Designing an antibody Fv against the thioesterase YigI

The starting design is an antibody Fv, a heavy-chain and a light-chain variable domain, modelled against a helical patch and nearby loops of the bacterial medium/long-chain acyl-CoA thioesterase YigI.

Target sequence: MTQQPPQSEPTQSPAEVLAFANQVIAAQSFSTLIGAQFTDITPSQATLRVPLREDLRQHHGFAHGGLMSAMADISLTFIGALALGPNVLTSEFKINFVRPGVGEELVSRASVVSATKRQAVTRCDIYAVKGGDEKLVATALGTIVLADVPTSAANGPTTETEGS

Starting design: VH: EVKLLESGPGLVQPSQTLSLTCTVSGFEYRNHATSWVRQPPGKGLEWIAAIDKYGDKYYNSALKSRLSINRDTSKSQVFLKMNSLQTEDTAIYFCTREMLWIPLTYWGPGTMVTVSS VL: DIQMTQSPPSLSASLGDKVTITCQASQDISSYLAWYQQKPGKAPRQLIRYAKLLALGTPSRFSGSGSGRDFSFSISNVASEDIASYYCLQGYSLGTFGAGTKLEIK

Predicted structure:
Amino acid sequence: MTQQPPQSEPTQSPAEVLAFANQVIAAQSFSTLIGAQFTDITPSQATLRVPLREDLRQHHGFAHGGLMSAMADISLTFIGALALGPNVLTSEFKINFVRPGVGEELVSRASVVSATKRQAVTRCDIYAVKGGDEKLVATALGTIVLADVPTSAANGPTTETEGS
Amino acid sequence: EVKLLESGPGLVQPSQTLSLTCTVSGFEYRNHATSWVRQPPGKGLEWIAAIDKYGDKYYNSALKSRLSINRDTSKSQVFLKMNSLQTEDTAIYFCTREMLWIPLTYWGPGTMVTVSS
Amino acid sequence: DIQMTQSPPSLSASLGDKVTITCQASQDISSYLAWYQQKPGKAPRQLIRYAKLLALGTPSRFSGSGSGRDFSFSISNVASEDIASYYCLQGYSLGTFGAGTKLEIK
């Protein structure tokens, strides 16, 4: 689908955000290795999907706990970055595995619980999809913080102290 | 998605004050800095002012003494005023908006301002 | 204030050529550089952000590189629709455009 020019063209803003988000996570070879892609991003929610290949399963054929943990890390951090800016770090997160991951794909839906200028508490819920039905398989809560961001007169996503 | 539309007087006389309005509509994300950029006929682009999501204001240093940027968030409008207009201020004035920390991503169509007696 | 020195001011190319435009910043701006295309009578269109990331809808024949102070923008396999003026913008501190490069097809 061809991108519209960056002027008063309303249908392209969500597509541009989604494309940018996927460029960001594709820069990490691990995200590419597991086949993770965002499929929807709104101001309040980011949706990440991973098709369940055989090499992403544990011995009983369920989704690996490490895969679900990786999806949580990606999702929690990205939605936190939407709230705070691009230079963020995951301070911590906790994940609860609540059901075996059985299905054709996993879907993570992340949102911001609370945010200040420098910190966001984020959550995500991970679902296994089988035959169009979704079942909750994990839930996670994390703390995302701005990395070392110098304050300056120019307030952008990542600003440096002005030397001029 | 974000739509930007500039409105202004078109023709103004030297020494008068220019008042421009940028109306922002559509889907918005955080970090919604808005900037003004102008382009004199046949010349390049010149960034002139910005207001960030916190309301902090930034001005081109050469023009700062004549500029004022403000906003009304309830109406999704950003305003630019420029005092003491000269014929050299004749330009197309563009409103621009950031997308997710990427400055000057969305652009309005621009509004022509001619400063002439 | 950060100055951006863009060169060349104009370029003439044949269809299918590769062309390169450069921008040099007066100080280290990391990768906070974007490239814009502007066709006559139109608003600028952002083609590249963060020095090398293509905006949605930017053809893959466009590319950007560099970090720090020295940046390059290239069009491989120049096409007639590439006739435009091109500008770099530093977004590290406030905003500063390069003077622009006009591309013509001979």

Residues are numbered sequentially along each chain, not by an antibody numbering scheme. Every structure and effect on binding described here is a computed estimate, and none has been measured.

At the start, the heavy-chain CDR-H3 loop lies against two target helices. Its Met99, Leu100, Trp101 and Ile102 together cover target Glu16, Val17, Phe20, Ala81 and Leu82. Heavy-chain Phe27 and Tyr29 rest on target Pro43, and heavy-chain Tyr54 meets target Lys117. In CDR-L2, light-chain Tyr50, Leu54 and Leu56 line the target helix that includes Ala15 to Gln23.

What happens when the first trial combines light-chain Arg49Gln and Leu54Arg? The design ranks worse, and both substitutions are dropped. Light-chain Arg49, a framework residue, only grazes target Glu16, while light-chain Leu54 makes a backbone hydrogen bond to target Gln23. The variant has no reliable pose. Removing a positive charge near the glutamate could be costly, as could adding one in CDR-L2, but this trial cannot separate them.

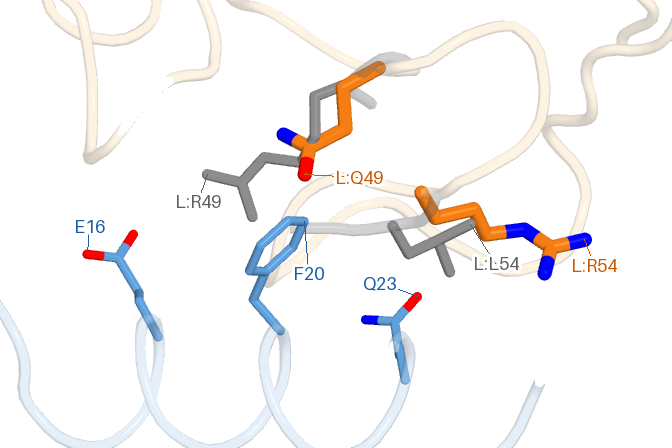
Light-chain Arg49Gln and Leu54Arg near target Glu16, Phe20 and Gln23, with old side chains in gray, new ones in orange and target residues in blue. The close-ups each come from a single predicted structure, whose polar contacts are dashed; the description keeps to bonds found in a majority of the models.

How does heavy-chain Thr105Pro fare? The modelled interaction gets weaker, so threonine stays. This CDR-H3 residue has only a glancing contact with target Glu16, and the proline variant cannot be placed with confidence. So small a contact hardly explains the loss. Proline restricts the backbone and lacks an amide hydrogen, which may disturb the loop's shape.

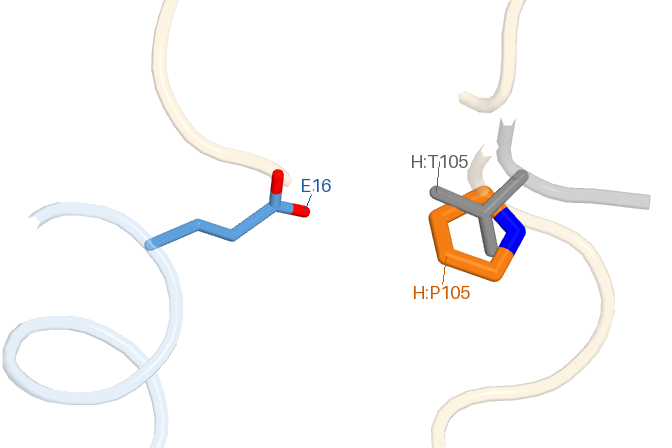
Heavy-chain Thr105Pro beside target Glu16.

What does light-chain Tyr50Ala do? The result is far inferior by the score and is set aside. The CDR-L2 tyrosine lies against target Phe20, and with alanine the prediction finds no dependable arrangement. A methyl group presumably cannot replace the broad surface that one aromatic ring offers another.

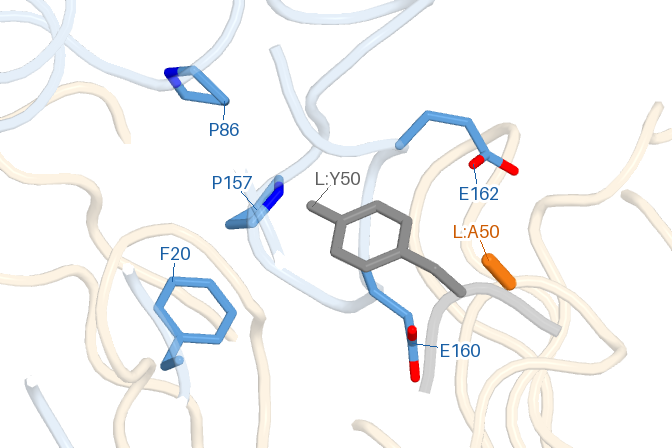
Light-chain Tyr50Ala with target Phe20, Pro86, Pro157, Glu160 and Glu162.

What comes of pairing heavy-chain Tyr54Trp with Trp101Leu? The pair ranks far better and becomes the best design so far. In CDR-H2, the larger ring of heavy-chain Trp54 keeps the contact with target Lys117 and extends to Ala115 and Thr116. In CDR-H3, heavy-chain Leu101 holds on to the tryptophan's contacts with target Phe20, Ala81, Leu82, Gly85 and Pro86, but gives up Pro157 and a hydrogen bond to the Ala81 backbone.

Leucine may fit this nonpolar patch more comfortably, and tryptophan may cover the lysine's hydrocarbon stretch more fully. However, the Fv also adopts a different pose, and neither substitution can take the credit alone.

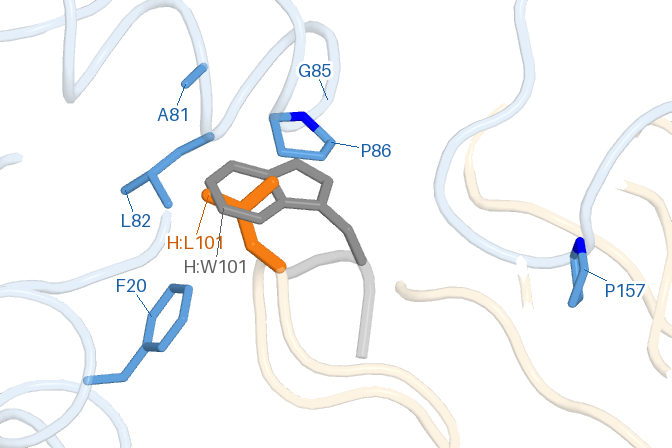
Heavy-chain Trp101Leu among target Phe20, Ala81, Leu82, Gly85, Pro86 and Pro157.

How does the new design respond to heavy-chain Leu101Glu with light-chain Tyr32Val and Leu53Asp? The modelled interaction becomes much weaker, and none of these is kept. Beforehand, heavy-chain Leu101 occupies the patch around target Phe20 and Leu82, light-chain Tyr32 in CDR-L1 rests on target Pro86, and light-chain Leu53 in CDR-L2 touches target Phe20 and Gln23. Afterwards the pose is uncertain. Carboxylates are costly to withdraw from water onto nonpolar surfaces, and valine has less reach than tyrosine, so any of the changes could contribute.

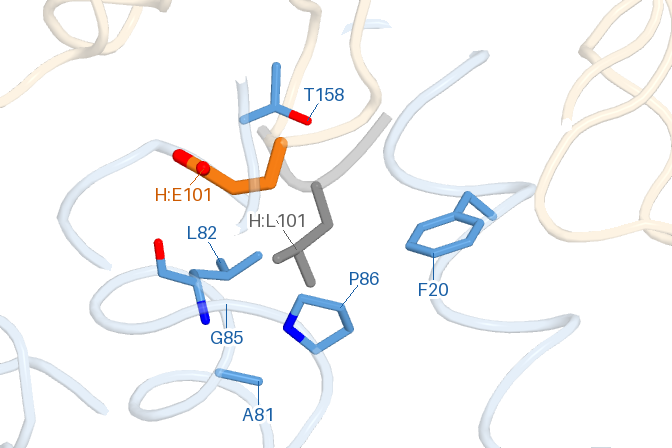
Heavy-chain Leu101Glu, laid onto the earlier design's pose, with target Phe20, Ala81, Leu82, Gly85, Pro86 and Thr158.

What is the effect of heavy-chain Glu28Ser? It ranks worse than the best design so far, which keeps its glutamate. That CDR-H1 side chain lies against target Pro10 and Pro43, whereas serine makes no lasting contact, perhaps because it is too short. As the pose shifts, heavy-chain Met99 loses target Pro14 and light-chain Tyr50 loses target Pro86. New contacts form with target Asn155, Pro157 and Thr158, but apparently do not compensate.

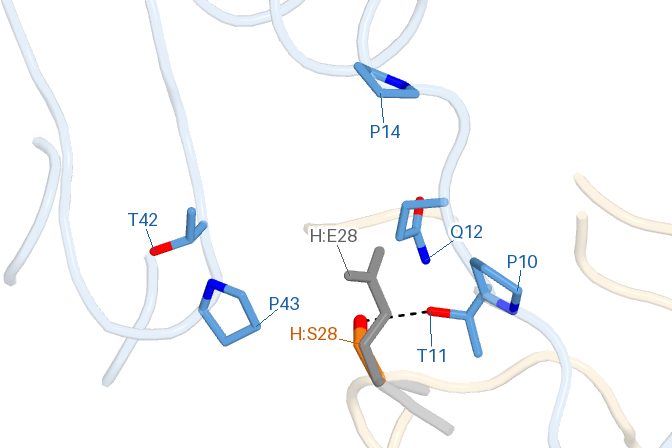
Heavy-chain Glu28Ser near target Pro10, Thr11, Gln12, Pro14, Thr42 and Pro43.

Where do light-chain Tyr50Trp and Leu53Asp lead? Together they are far inferior by the score, and both are discarded. Light-chain Tyr50 spans target Phe20 and Pro86, with light-chain Leu53 alongside on target Phe20 and Gln23. No trustworthy pose emerges for the variant. Tryptophan may be too bulky here, but the aspartate could account for the loss by itself, so the trial does not show whether a larger ring is tolerated.

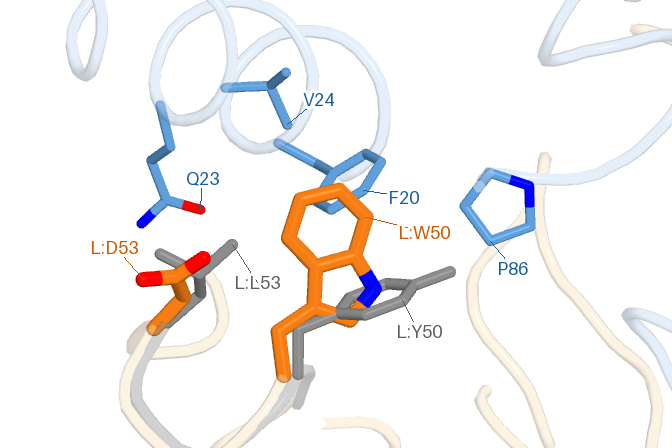
Light-chain Tyr50Trp and Leu53Asp, laid onto the earlier design's pose, with target Phe20, Gln23, Val24 and Pro86.

What about heavy-chain Asp52Phe? This design ranks far worse, and aspartate is retained. The CDR-H2 aspartate has no consistent contact with the target, yet the phenylalanine variant fails to settle into a clear pose. Contacts do not explain this. The small polar residue may support its own loop, or the ring may crowd its neighbours.

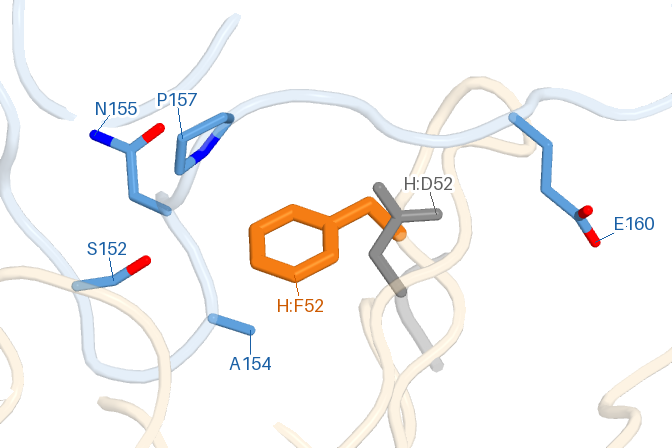
Heavy-chain Asp52Phe with target Ser152, Ala154, Asn155, Pro157 and Glu160.

How do light-chain Tyr50Ala, Gly91Gln and Tyr92Phe behave together? They make the modelled interaction much weaker and are not carried forward. Light-chain Tyr50 touches target Phe20 and Pro86, while the two CDR-L3 residues have no regular target partner. The variant's placement is unreliable. Since Tyr50Ala alone was very damaging in the starting design, it is the likeliest cause, and little can be concluded about the other two.

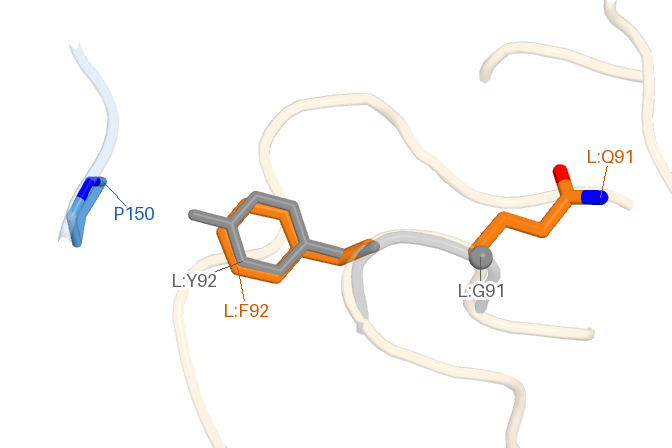
Light-chain Gly91Gln and Tyr92Phe, laid onto the earlier design's pose, near target Pro150.

What follows from light-chain Ser31Thr, Leu53Phe and Gly91Thr? The combination is superior by the score and takes over as the best design so far. Light-chain Phe53 keeps the leucine's contacts with target Phe20 and Gln23 and also reaches Val24. Light-chain positions 31 in CDR-L1 and 91 in CDR-L3 make no persistent target contact before or after. The pose shifts, bringing light-chain Arg49 onto target Phe20 and taking heavy-chain Met99 off target Pro14. Wider coverage of the helix by the ring is a plausible explanation, although the threonines could help indirectly.

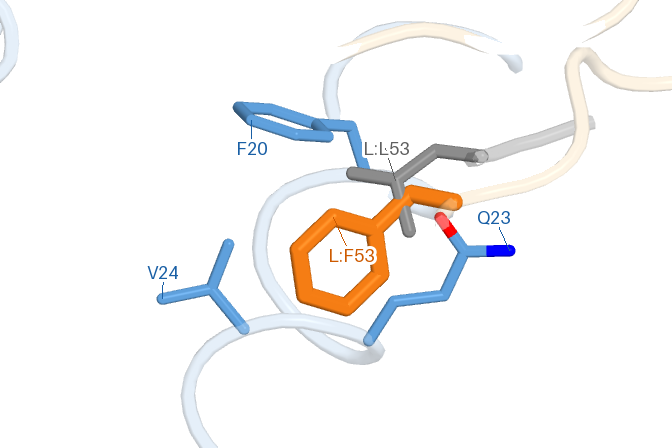
Light-chain Leu53Phe against target Phe20, Gln23 and Val24.

What does heavy-chain Tyr59Ala bring? The ranking is essentially unchanged, and the best design so far keeps its tyrosine. Neither side chain at this CDR-H2 position engages the target steadily. The pose moves and heavy-chain Leu100 loses target Pro43, with little apparent cost. The ring seems to matter little to this interface.

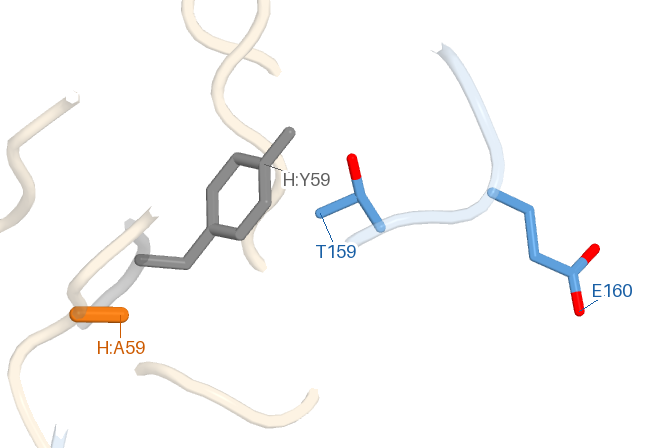
Heavy-chain Tyr59Ala with target Thr159 and Glu160.

What happens with light-chain Tyr32Arg and Phe53Asp? The design ranks far worse, so both rings stay. Light-chain Tyr32 had covered target Pro86, and light-chain Phe53 had covered target Phe20, Gln23 and Val24. With charged residues in their place, the prediction gives no convincing pose, probably because these largely nonpolar surfaces offer little to a charge. Every variant with light-chain Asp53 has fared much worse, though always in company with other substitutions.

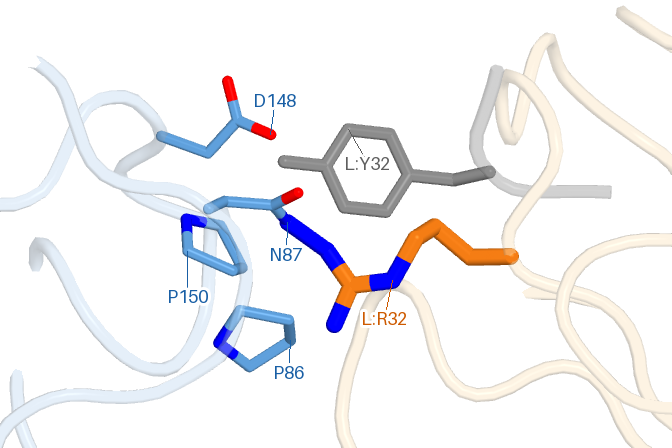
Light-chain Tyr32Arg near target Pro86, Asn87, Asp148 and Pro150.

How does heavy-chain Met99Leu compare? The modelled interaction gets stronger, making this the best design so far. Like methionine, the CDR-H3 leucine touches target Glu16 and Val17, and it also restores contact with Pro14. Its branched, less flexible side chain may fit the start of the helix more snugly. The pose adjusts as well: light-chain Thr91 gains a backbone hydrogen bond to target Ser152, and light-chain Phe53 leaves target Phe20. The gain belongs to this one substitution, though it need not all be local.

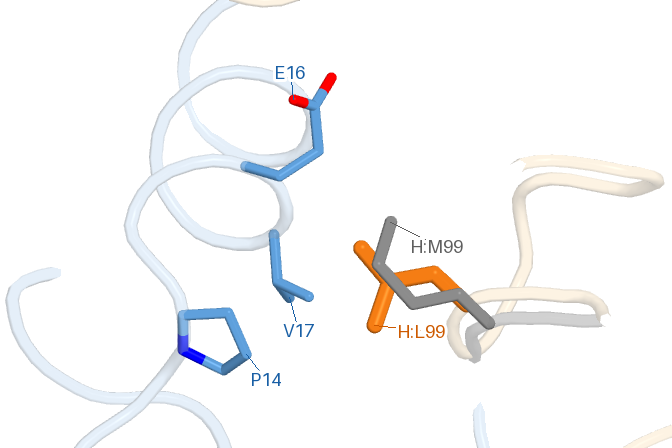
Heavy-chain Met99Leu beside target Pro14, Glu16 and Val17.

What does light-chain Arg49Tyr change? It is far inferior by the score, and arginine remains. By now this framework residue forms a salt bridge with target Glu16 and lies against target Phe20. The tyrosine variant has no well-defined pose. A ring could offer nonpolar surface but cannot supply the charge. Lost charge pairing would also fit the earlier variant containing Arg49Gln, although that one had a second substitution.

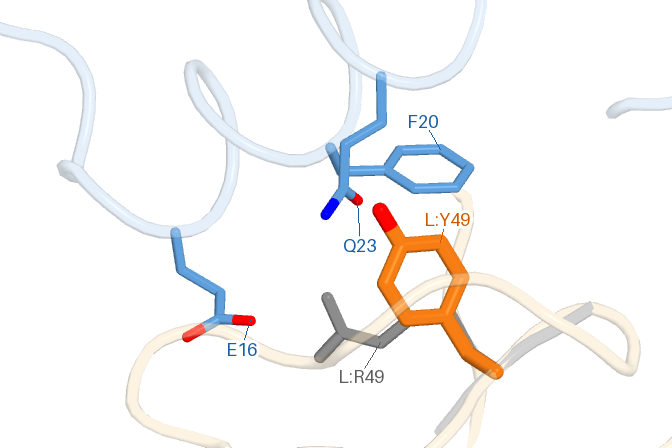
Light-chain Arg49Tyr, laid onto the earlier design's pose, with target Glu16, Phe20 and Gln23.

What is the result of heavy-chain Ile102Val? The modelled interaction weakens, and the substitution is not adopted. Both CDR-H3 side chains touch target Phe20, so the contact partner alone does not explain the difference. Valine is one carbon smaller and may fill the space less well, and the pose shifts with it.

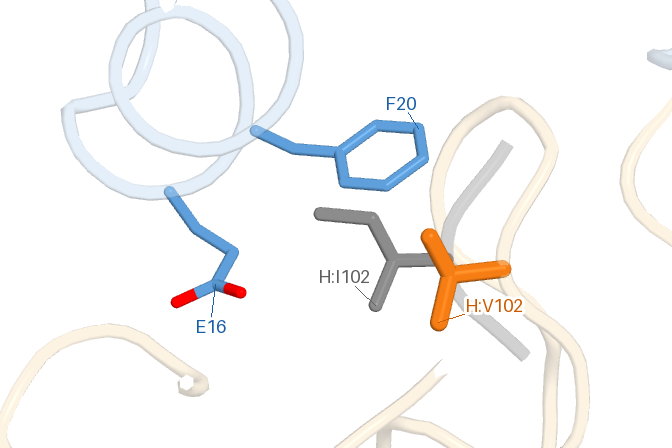
Heavy-chain Ile102Val next to target Glu16 and Phe20.

The best design overall carries heavy-chain Tyr54Trp, Met99Leu and Trp101Leu with light-chain Ser31Thr, Leu53Phe and Gly91Thr. It ranks far better than the starting design, and its interface is predicted with confidence.

Final design: VH: EVKLLESGPGLVQPSQTLSLTCTVSGFEYRNHATSWVRQPPGKGLEWIAAIDKWGDKYYNSALKSRLSINRDTSKSQVFLKMNSLQTEDTAIYFCTRELLLIPLTYWGPGTMVTVSS VL: DIQMTQSPPSLSASLGDKVTITCQASQDISTYLAWYQQKPGKAPRQLIRYAKFLALGTPSRFSGSGSGRDFSFSISNVASEDIASYYCLQTYSLGTFGAGTKLEIK

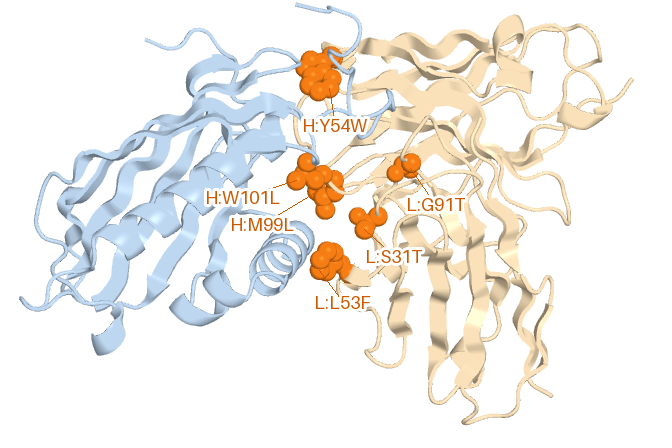
The whole final complex, with the target in pale blue, the binder in pale orange and side chains that differ from the start as orange spheres.

Against this target, the predictions favor a nonpolar CDR-H3 covering target Pro14, Val17, Phe20 and Leu82, with leucines at heavy-chain 99 to 101 and isoleucine at 102. They favor rings around that core: light-chain Tyr50 on target Phe20 and Pro86, and, on evidence from combined substitutions, light-chain Tyr32 on target Pro86, light-chain Phe53 along target Gln23 to Ala27, and heavy-chain Trp54 on target Lys117. Charge appears most useful where it has a partner, as in the final salt bridges from light-chain Arg49 to target Glu16 and from heavy-chain Asp56 to target Lys117.

The predictions disfavor shortening light-chain Tyr50 or heavy-chain Glu28 and Ile102, and replacing light-chain Arg49. They also count against combinations that put charges at heavy-chain 101 or light-chain 32 and 53. Phenylalanine at heavy-chain 52 and proline at heavy-chain 105 are disfavored too, even though the original residues there make little or no contact with the target.